Substitutions in a minibinder against a bacterial DUF5069 domain-containing protein

Target sequence: MDLTQSFPRSPKNKLSGLVMVPRMLDKARAYNANTLGEYIFPCPLDKIILEYMETDDEKIIRLVQKLGDKEIGLWIDKQCSNRSQIEKDRINNKILERKPDTQESLDYFTKIRDQIDPTHTDIVTWVDLLDLDENRIPPKTQQ

Starting binder, 65 residues: MSLEEKLRSAGFSEEEVKFLADIFYKSDLSEEAINSFLAESRKKSSESFEERLERLRRRFFRLLF

Predicted starting complex, target first:
């Protein structure tokens, strides 16, 4: 995975019922290949999902060296076997619905959004702003 | 030089410095990652102050996700 030339998958993408996991695996593969570019692994959002799975970045780095997404999904299924999809959706919604919660973070959010497309006032979550930044939500050019 | 002082030198406002420094400290980012980000914060010769701030905001945002 070469993240100097491409974006990792959206944080909205799921593997084994958990958001962030496909994105995290893309970054872990880029870490092993020394092609992270401007990304890091683990980032703060990665650490949230790693803590939920009761694992760490070193384990993920080893898994992606030998396994593809299907096999890693099977490992996650076992790791989370005592958790229903309803429970997984609670953490999914926490991640997907995260918004700026201070004036400072709102100002920072707004500055980035307005740099890309200030008419996207419908974008209010961190995950949606990331999708805008990574060209998954087309900017409006009529400004 | 503290992280806050380094961020201020890169042109971030006091509010932005507080937010960014807090995120850096809470994220457990390595000193190497912080120093690499700050080294990349140097003004490009063809870049205005506003363009530099925009670039650094977007680059830092990607470190969080």
């Amino acid at each position: 995975m070469d993240l100097t030339q491409s974006f990792p998958r959206s944080p909205k993408n799921k593997l084994s019922g958990l958001v962030m996991v496909p994105r995290m695996l893309d970054k872990a593969r880029a870490y092993n290949a020394n092609t992270l570019g401007e990304y890091i692994f683990p980032c703060p959002l990665d650490k949230i999902i790693l803590e939920y799975m009761e694992t760490d970045d070193e384990k993920i780095i080893r898994l992606v060296q030998k396994l593809g997404d299907k096999e890693i999904g099977l490992w996650i299924d076992k790791q989370c076997s005592n958790r229903s999809q309803i429970e997984k959706d609670r953490i999914n919604n926490k991640i997907l619905e995260r918004k700026p919660d201070t004036q400072e973070s709102l100002d920072y959010f707004t500055k980035i959004r307005d740099q890309i497309d200030p008419t996207h006032t419908d974008i209010v979550t961190w995950v949606d702003l990331l999708d805008l930044d990574e060209n998954r939500i087309p900017p409006k050019t009529q400004q | 030089m503290s992280l806050e002082e380094k961020l201020r030198s890169a042109g971030f406002s006091e509010e932005e410095v507080k937010f960014l420094a807090d995120i850096f400290y809470k994220s457990d980012l390595s000193e190497e990652a912080i120093n690499s980000f700050l080294a990349e914060s140097r003004k490009k010769s063809s870049e205005s102050f506003e363009e530099r701030l925009e670039r650094l905001r977007r680059r830092f945002f990607r470190l969080l996700f």

The site on the target was mostly helical. One side comprised E104, S105, D107, Y108, K111, I112, Q115 and I116. The middle held the hydrophobic L45, W126, V127, L129 and L130, bordered by R23, K27 and D133, and the other side included loop residues E38, Y39 and I40 along with P44 and K47. The binder approached with helix 2, the loop after it, helix 4 and its C-terminal residue. All structures and binding changes here were predicted by computation, and none was observed experimentally. Each mutant was compared with the parent, meaning the best design up to that point.

(1) S27→Y changed a serine in binder helix 2 whose backbone hydrogen-bonded to target K47. Checked in silico, the mutant looked about as good a binder as the parent, which was retained. The tyrosine rested against target P44, while the hydrogen bond and the neighbouring salt bridge from binder D28 to target K47 disappeared. Binder R59 gained a salt bridge to target E38, and these gains and losses may have cancelled.

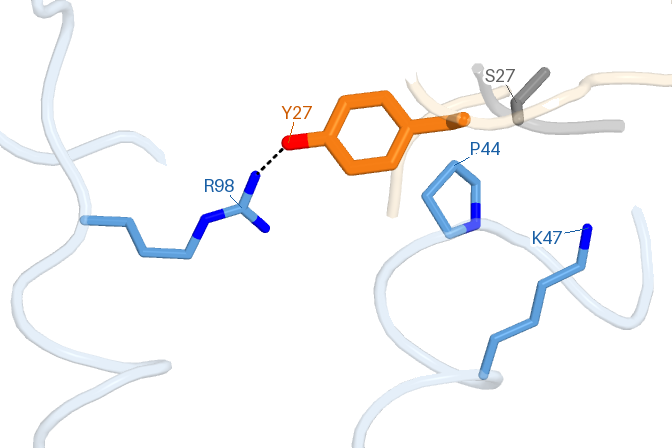
S27→Y near target P44 and K47, with the old side chain in gray, the new one in orange and target residues in blue. Throughout, dashed lines are the polar contacts of just the one model drawn; the text counts only contacts that most of the models share.

(2) R62→E reversed the charge of a helix 4 arginine that formed salt bridges with target E38 and D133 and lay against target Y39. Predicted affinity was compromised, and the substitution was dropped. The mutant could not be placed reliably on the target, so its contacts were unknown. A carboxylate here would give up the salt bridges and probably be repelled by both acidic residues.

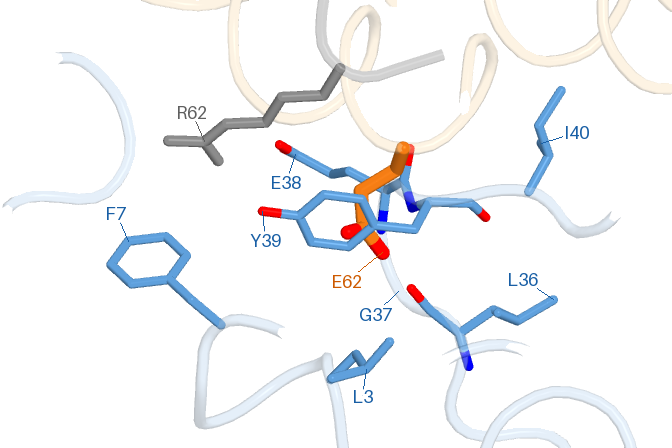
R62→E overlaid on the parent's pose, near target F7, E38, Y39 and I40.

(3) R57→E replaced a helix 4 arginine that touched target Y108 and K111, made a backbone hydrogen bond to Y108 and held its positive charge close to that of K111. The predicted binding outlook was negative, and the parent stood. The glutamate kept these contacts and added a salt bridge to target K111 and a hydrogen bond to target Q115. However, binder L20 lost touch with target Y108, and binder F61 with target I112. The lost hydrophobic packing may have been worth more than the improved charge pairing.

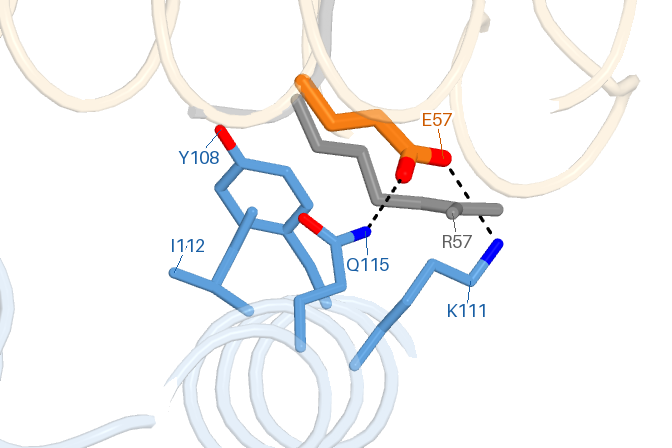
R57→E beside target Y108, K111, I112 and Q115.

(4) L63→M altered a helix 4 leucine that leaned on target I40. The mutant was predicted to engage the target more strongly and became the parent. Methionine met the same isoleucine, while elsewhere binder E16 gained packing against target K111 and binder D28 lost its salt bridge to target K47. The flexible, unbranched side chain may have fitted the target loop better, although the contacts did not clearly explain the gain.

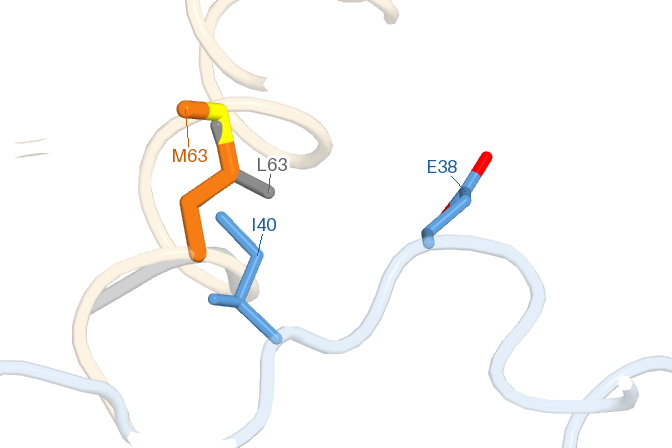
L63→M next to target E38 and I40.

(5) E16→K/K18→R/L29→F/F60→Y changed the binder at several sites. In helix 2, E16 formed a salt bridge with target K111 and K18 formed one with target E104. Binder L29 touched target P44, and binder F60 only grazed target Y108. The computed consequence was much worse binding, and the set was rejected. No dependable bound structure emerged. A lysine facing target K111 was a plausible liability, but no single substitution could be blamed.

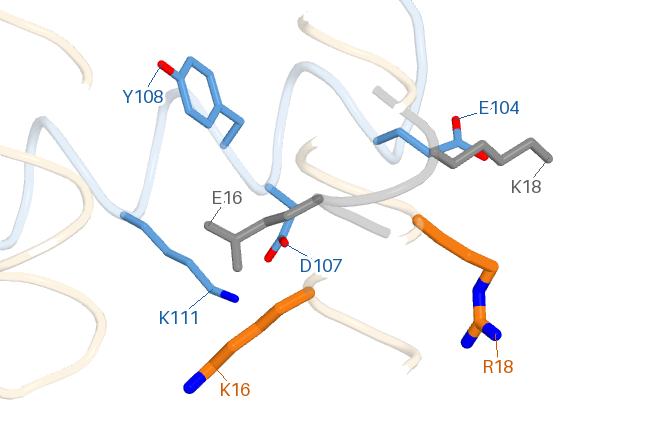
E16→K/K18→R overlaid on the parent's pose, near target E104, D107, Y108 and K111.

(6) E16→M/F19→Y/D28→R/R62→Q removed the binder's charge pairs with target K111 at position 16 and with target E38 and D133 at position 62. It also altered F19, which nestled among target E104, S105, Y108 and W126, and D28, which brushed target K47. In silico this looked like a major downgrade, and the parent was kept. The binding mode was again uncertain. Lost salt bridges, a hydroxyl in a snug site and a positive charge near target K47 could each have contributed.

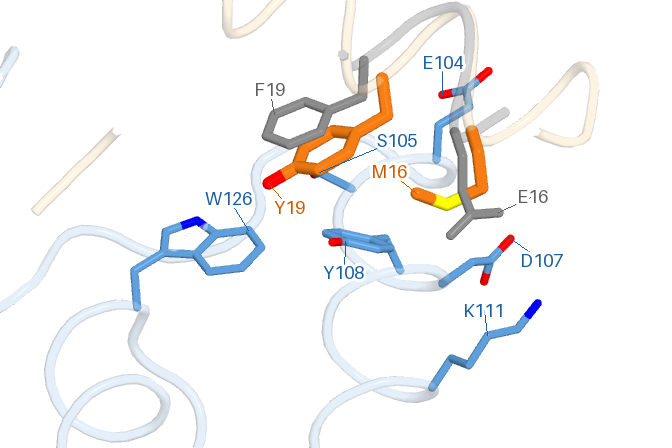
E16→M/F19→Y with target E104, S105, D107, Y108, K111 and W126.

(7) F19→L exchanged the helix 2 ring that contacted target E104, S105, Y108 and W126 for a smaller aliphatic group. The mutant fell into a lower predicted affinity class and was not carried forward. Leucine no longer reached target W126 but kept the other contacts. Binder K18 also lost its salt bridge to target E104, and binder S13 its hydrogen bond to target K111. The phenyl ring probably supplied both the reach and the flat surface needed to seat helix 2.

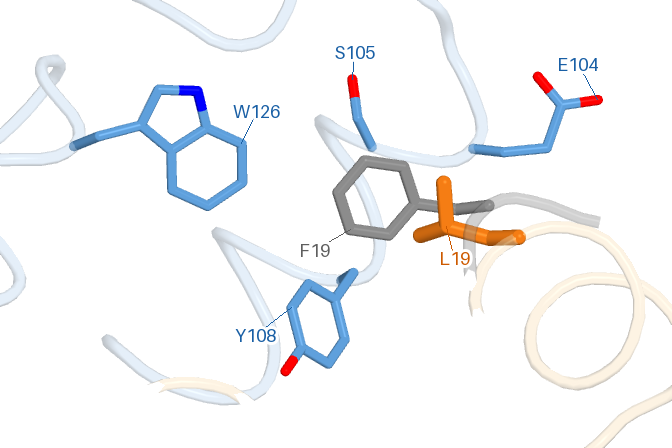
F19→L among target E104, S105, Y108 and W126.

(8) R58→A truncated a helix 4 arginine that lay against target I116 and held target D133 through a salt bridge and a hydrogen bond to its backbone. The modelled outlook for binding was unfavorable, so R58 stayed. Alanine made no lasting contact with the target. Binder R57 took over the packing with target I116 and the salt bridge to D133, but helix 2 lost contacts with target K111 and K47. The neighbouring arginine apparently could not compensate in full.

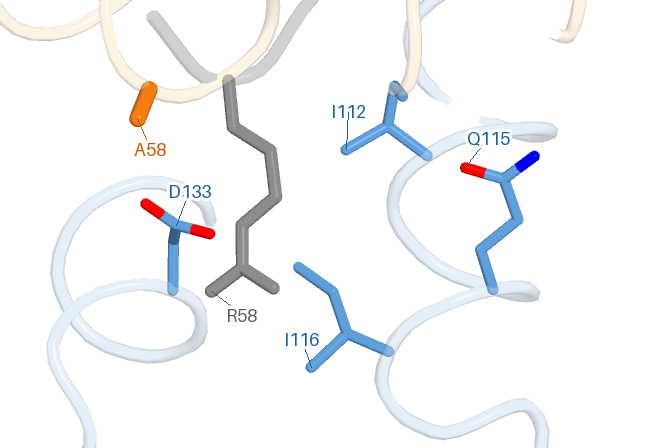
R58→A near target I112, Q115, I116 and D133.

(9) R62→N put a short, neutral amide in place of the arginine that bridged target E38 and D133 and touched Y39. The mutant was predicted to engage the target far less strongly than the parent and was discarded. Asparagine still touched target E38 and Y39, but it formed no salt bridge and the binder shifted on the target. Together with R62→E, this suggested that the position needed a long, positive side chain, and that avoiding a negative charge was insufficient.

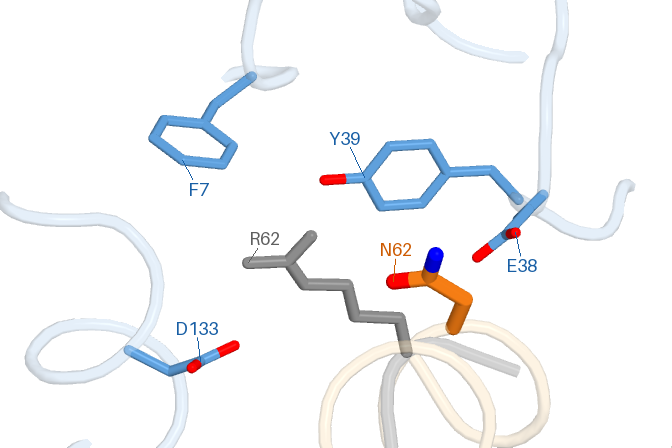
R62→N with target F7, E38, Y39 and D133.

(10) F19→R introduced a charge where the binder's phenyl ring met target E104, S105, Y108 and W126. Binding worsened greatly in the prediction, and F19 was retained. Arginine touched only target E104, and binder S13 and E16 lost contacts with target K111. As with leucine, the likely cost was lost packing against the target's aromatic residues, this time Y108 as well as W126.

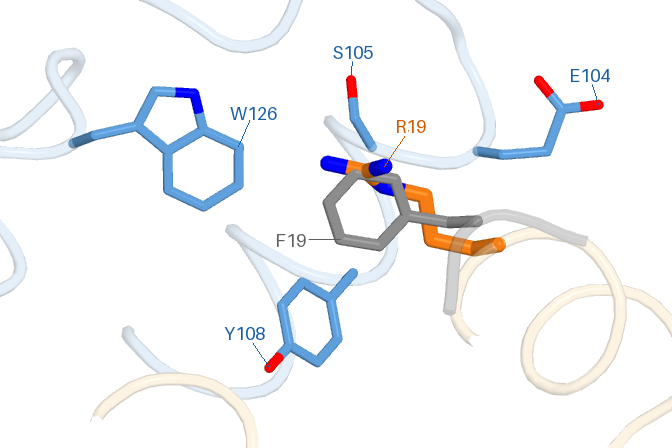
F19→R among target E104, S105, Y108 and W126.

(11) E15→S shortened a helix 2 glutamate whose negative charge sat close to target D107. The computational check indicated a better binder, and this mutant became the parent. Serine fitted against target D107 and hydrogen-bonded to it. Exchanging a repulsive pair for a small hydrogen-bond donor was the likely reason for the gain.

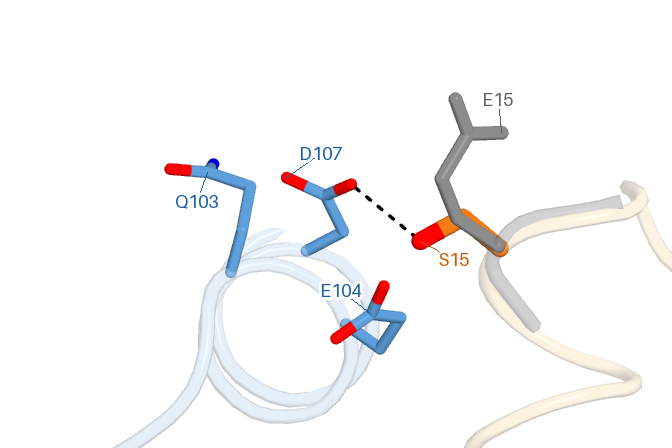
E15→S beside target Q103, E104 and D107.

(12) F65→M changed the binder's C-terminal residue, which rested on target W126 and L130. Predicted affinity was essentially unaltered, and the parent remained. Methionine kept those contacts, extended to target L45 and V127, and made a backbone hydrogen bond to target R23. Losses along helix 4, including binder R57 against target I112 and binder F61 against target Y108, may have offset the wider contact.

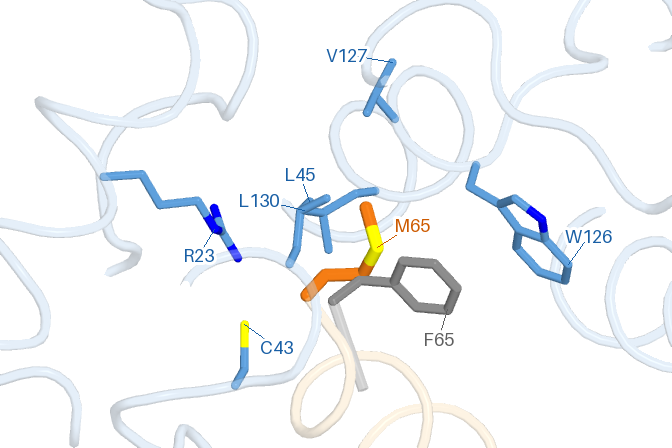
F65→M near target R23, L45, W126, V127 and L130.

(13) R62→F placed an aromatic ring at the binder position that paired with target E38 and D133 and lay along Y39. The predicted outlook was strongly negative, and the substitution was rejected. Phenylalanine touched target E38 and Y39 without any salt bridge, and the distant hydrogen bond from binder S15 to target D107 was also lost. Bulk apparently could not replace the positive charge, consistent with the glutamate and asparagine mutants.

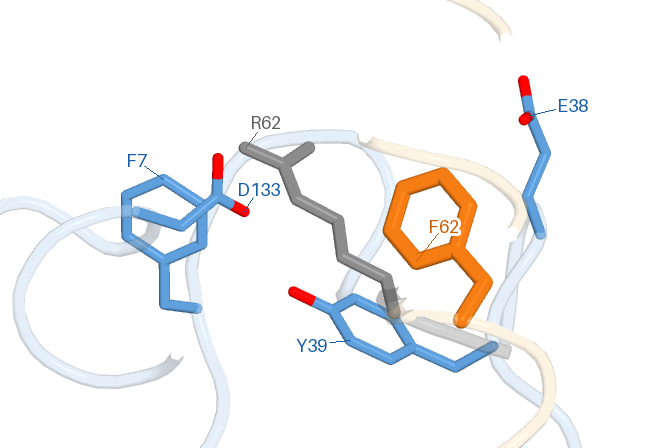
R62→F with target F7, E38, Y39 and D133.

(14) E54→K reversed the charge of a helix 4 residue that touched target Q115 and hydrogen-bonded to it through the backbone. The mutant was predicted to engage the target about as strongly as the parent and was not adopted. Lysine preserved both interactions. Neither required a particular side-chain charge, which probably explained the tolerance.

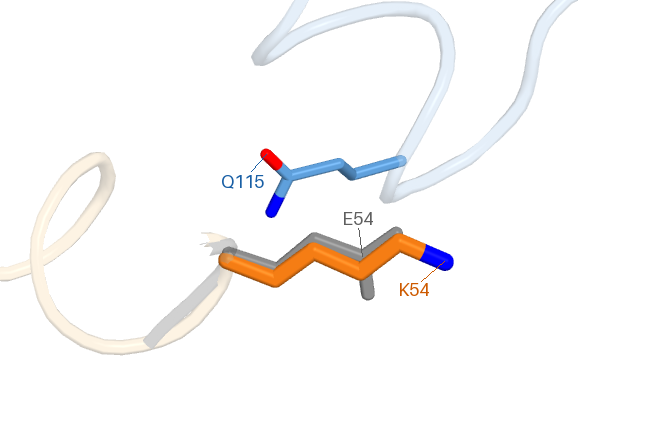
E54→K next to target Q115.

(15) R57→Y/F61→I/R62→Y/F65→L remodelled the binder's C-terminal end. R57 had contacted target Y108, K111, I112 and Q115, while F61 sat among target Y108, I112, W126, L129, L130 and D133. Binder R62 paired with target E38 and D133, and F65 touched target W126 and L130. Computed binding deteriorated sharply, and the parent was kept. No trustworthy placement was obtained. Loss of R62 might have sufficed, given the single mutants, but shrinking the central F61 could also have mattered, and the effects were not separable.

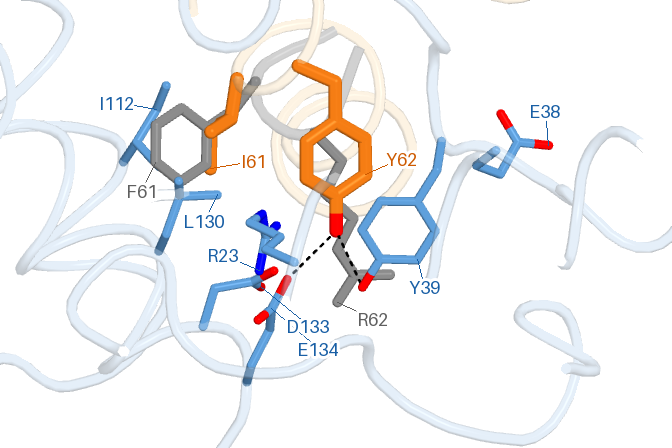
F61→I/R62→Y near target E38, Y39, I112, L130 and D133.

(16) E16→S/L29→I/E54→T/F65→M changed the binder's salt-bridge partner for target K111, a loop leucine that skimmed target I40, the glutamate against target Q115 and the terminal ring on target W126 and L130. In silico the combination looked like an upgrade, and it became the parent. S16 hydrogen-bonded to target K111 and touched target Y108, which binder F12 now also reached, although binder F61 lost it. I29 lightly met target P44, and T54 stayed against target Q115. M65 again added target L45, V127 and R23 to its partners. Since F65→M alone had been neutral, the gain probably involved the other substitutions, but none could be credited individually.

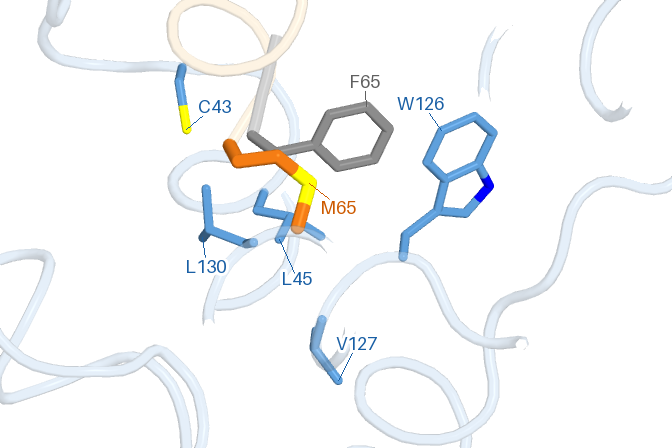
F65→M among target C43, L45, W126, V127 and L130.

(17) R59→N replaced a helix 4 arginine that touched target E38 but formed no salt bridge with it in this parent. Predicted affinity improved, and the substitution was carried forward. Asparagine kept the contact, yet binder R62 lost its salt bridge to target E38, and binder E40 came close to that same acidic residue. These changes did not explain the gain. They did suggest that D133 was the more important target partner of R62.

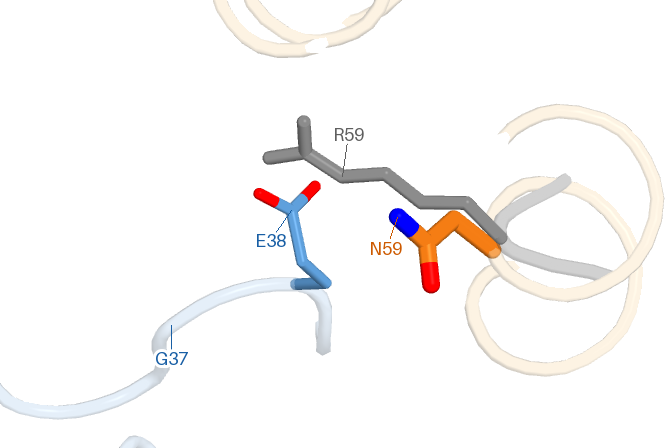
R59→N beside target G37 and E38.

(18) A33→N enlarged a helix 3 alanine that had no persistent contact with the target. The computed binding outlook was poorer, and the parent was retained. Asparagine reached target I40, but binder F37 lost its contacts with target E38 and I40, and binder F12 left target Y108. The polar amide may have displaced a better hydrophobic partner for the isoleucine.

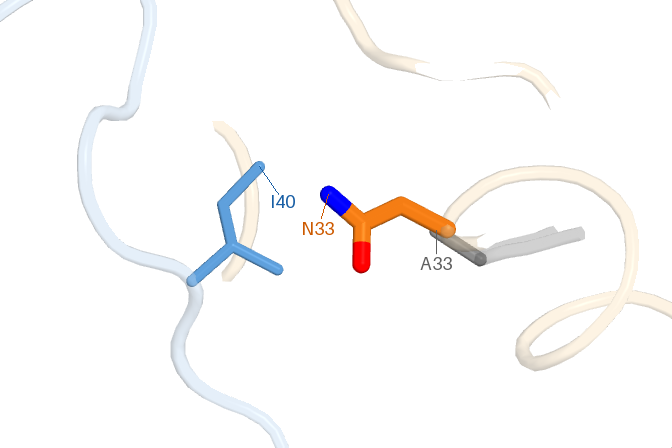
A33→N next to target I40.

The best design overall came from mutant 17 and carried E15→S/E16→S/L29→I/E54→T/R59→N/L63→M/F65→M. It was predicted to bind far better than the starting design, with a confidently modelled interface.

Final binder: MSLEEKLRSAGFSESSVKFLADIFYKSDISEEAINSFLAESRKKSSESFEERLTRLRRNFFRMLM

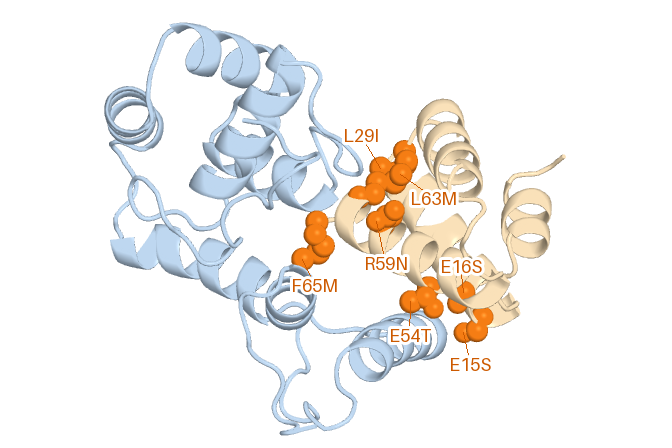
The final complex, with the target in pale blue, the binder in pale orange and side chains that differ from the start as orange spheres.

Taken together, the predictions favored a hydrophobic centre flanked by specific polar contacts. Binder position 19 did best with phenylalanine against target Y108 and W126. Binder F61 occupied the patch around target I112, W126, L129 and L130, although it was never varied alone, and position 65 accepted phenylalanine or methionine beside it. Arginines at binder positions 58 and 62 were preferred for target D133, and arginine outperformed glutamate at 57 despite the nearby target K111. At the edges, the predictions favored serine at binder position 15 facing target D107, asparagine at 59 by target E38 and methionine at 63 against target I40, while 27 and 54 tolerated change. They argued against an acid next to target D107, leucine or arginine at 19, truncation of R58, replacement of R62, and an amide at 33, where a new contact came at the expense of existing hydrophobic packing.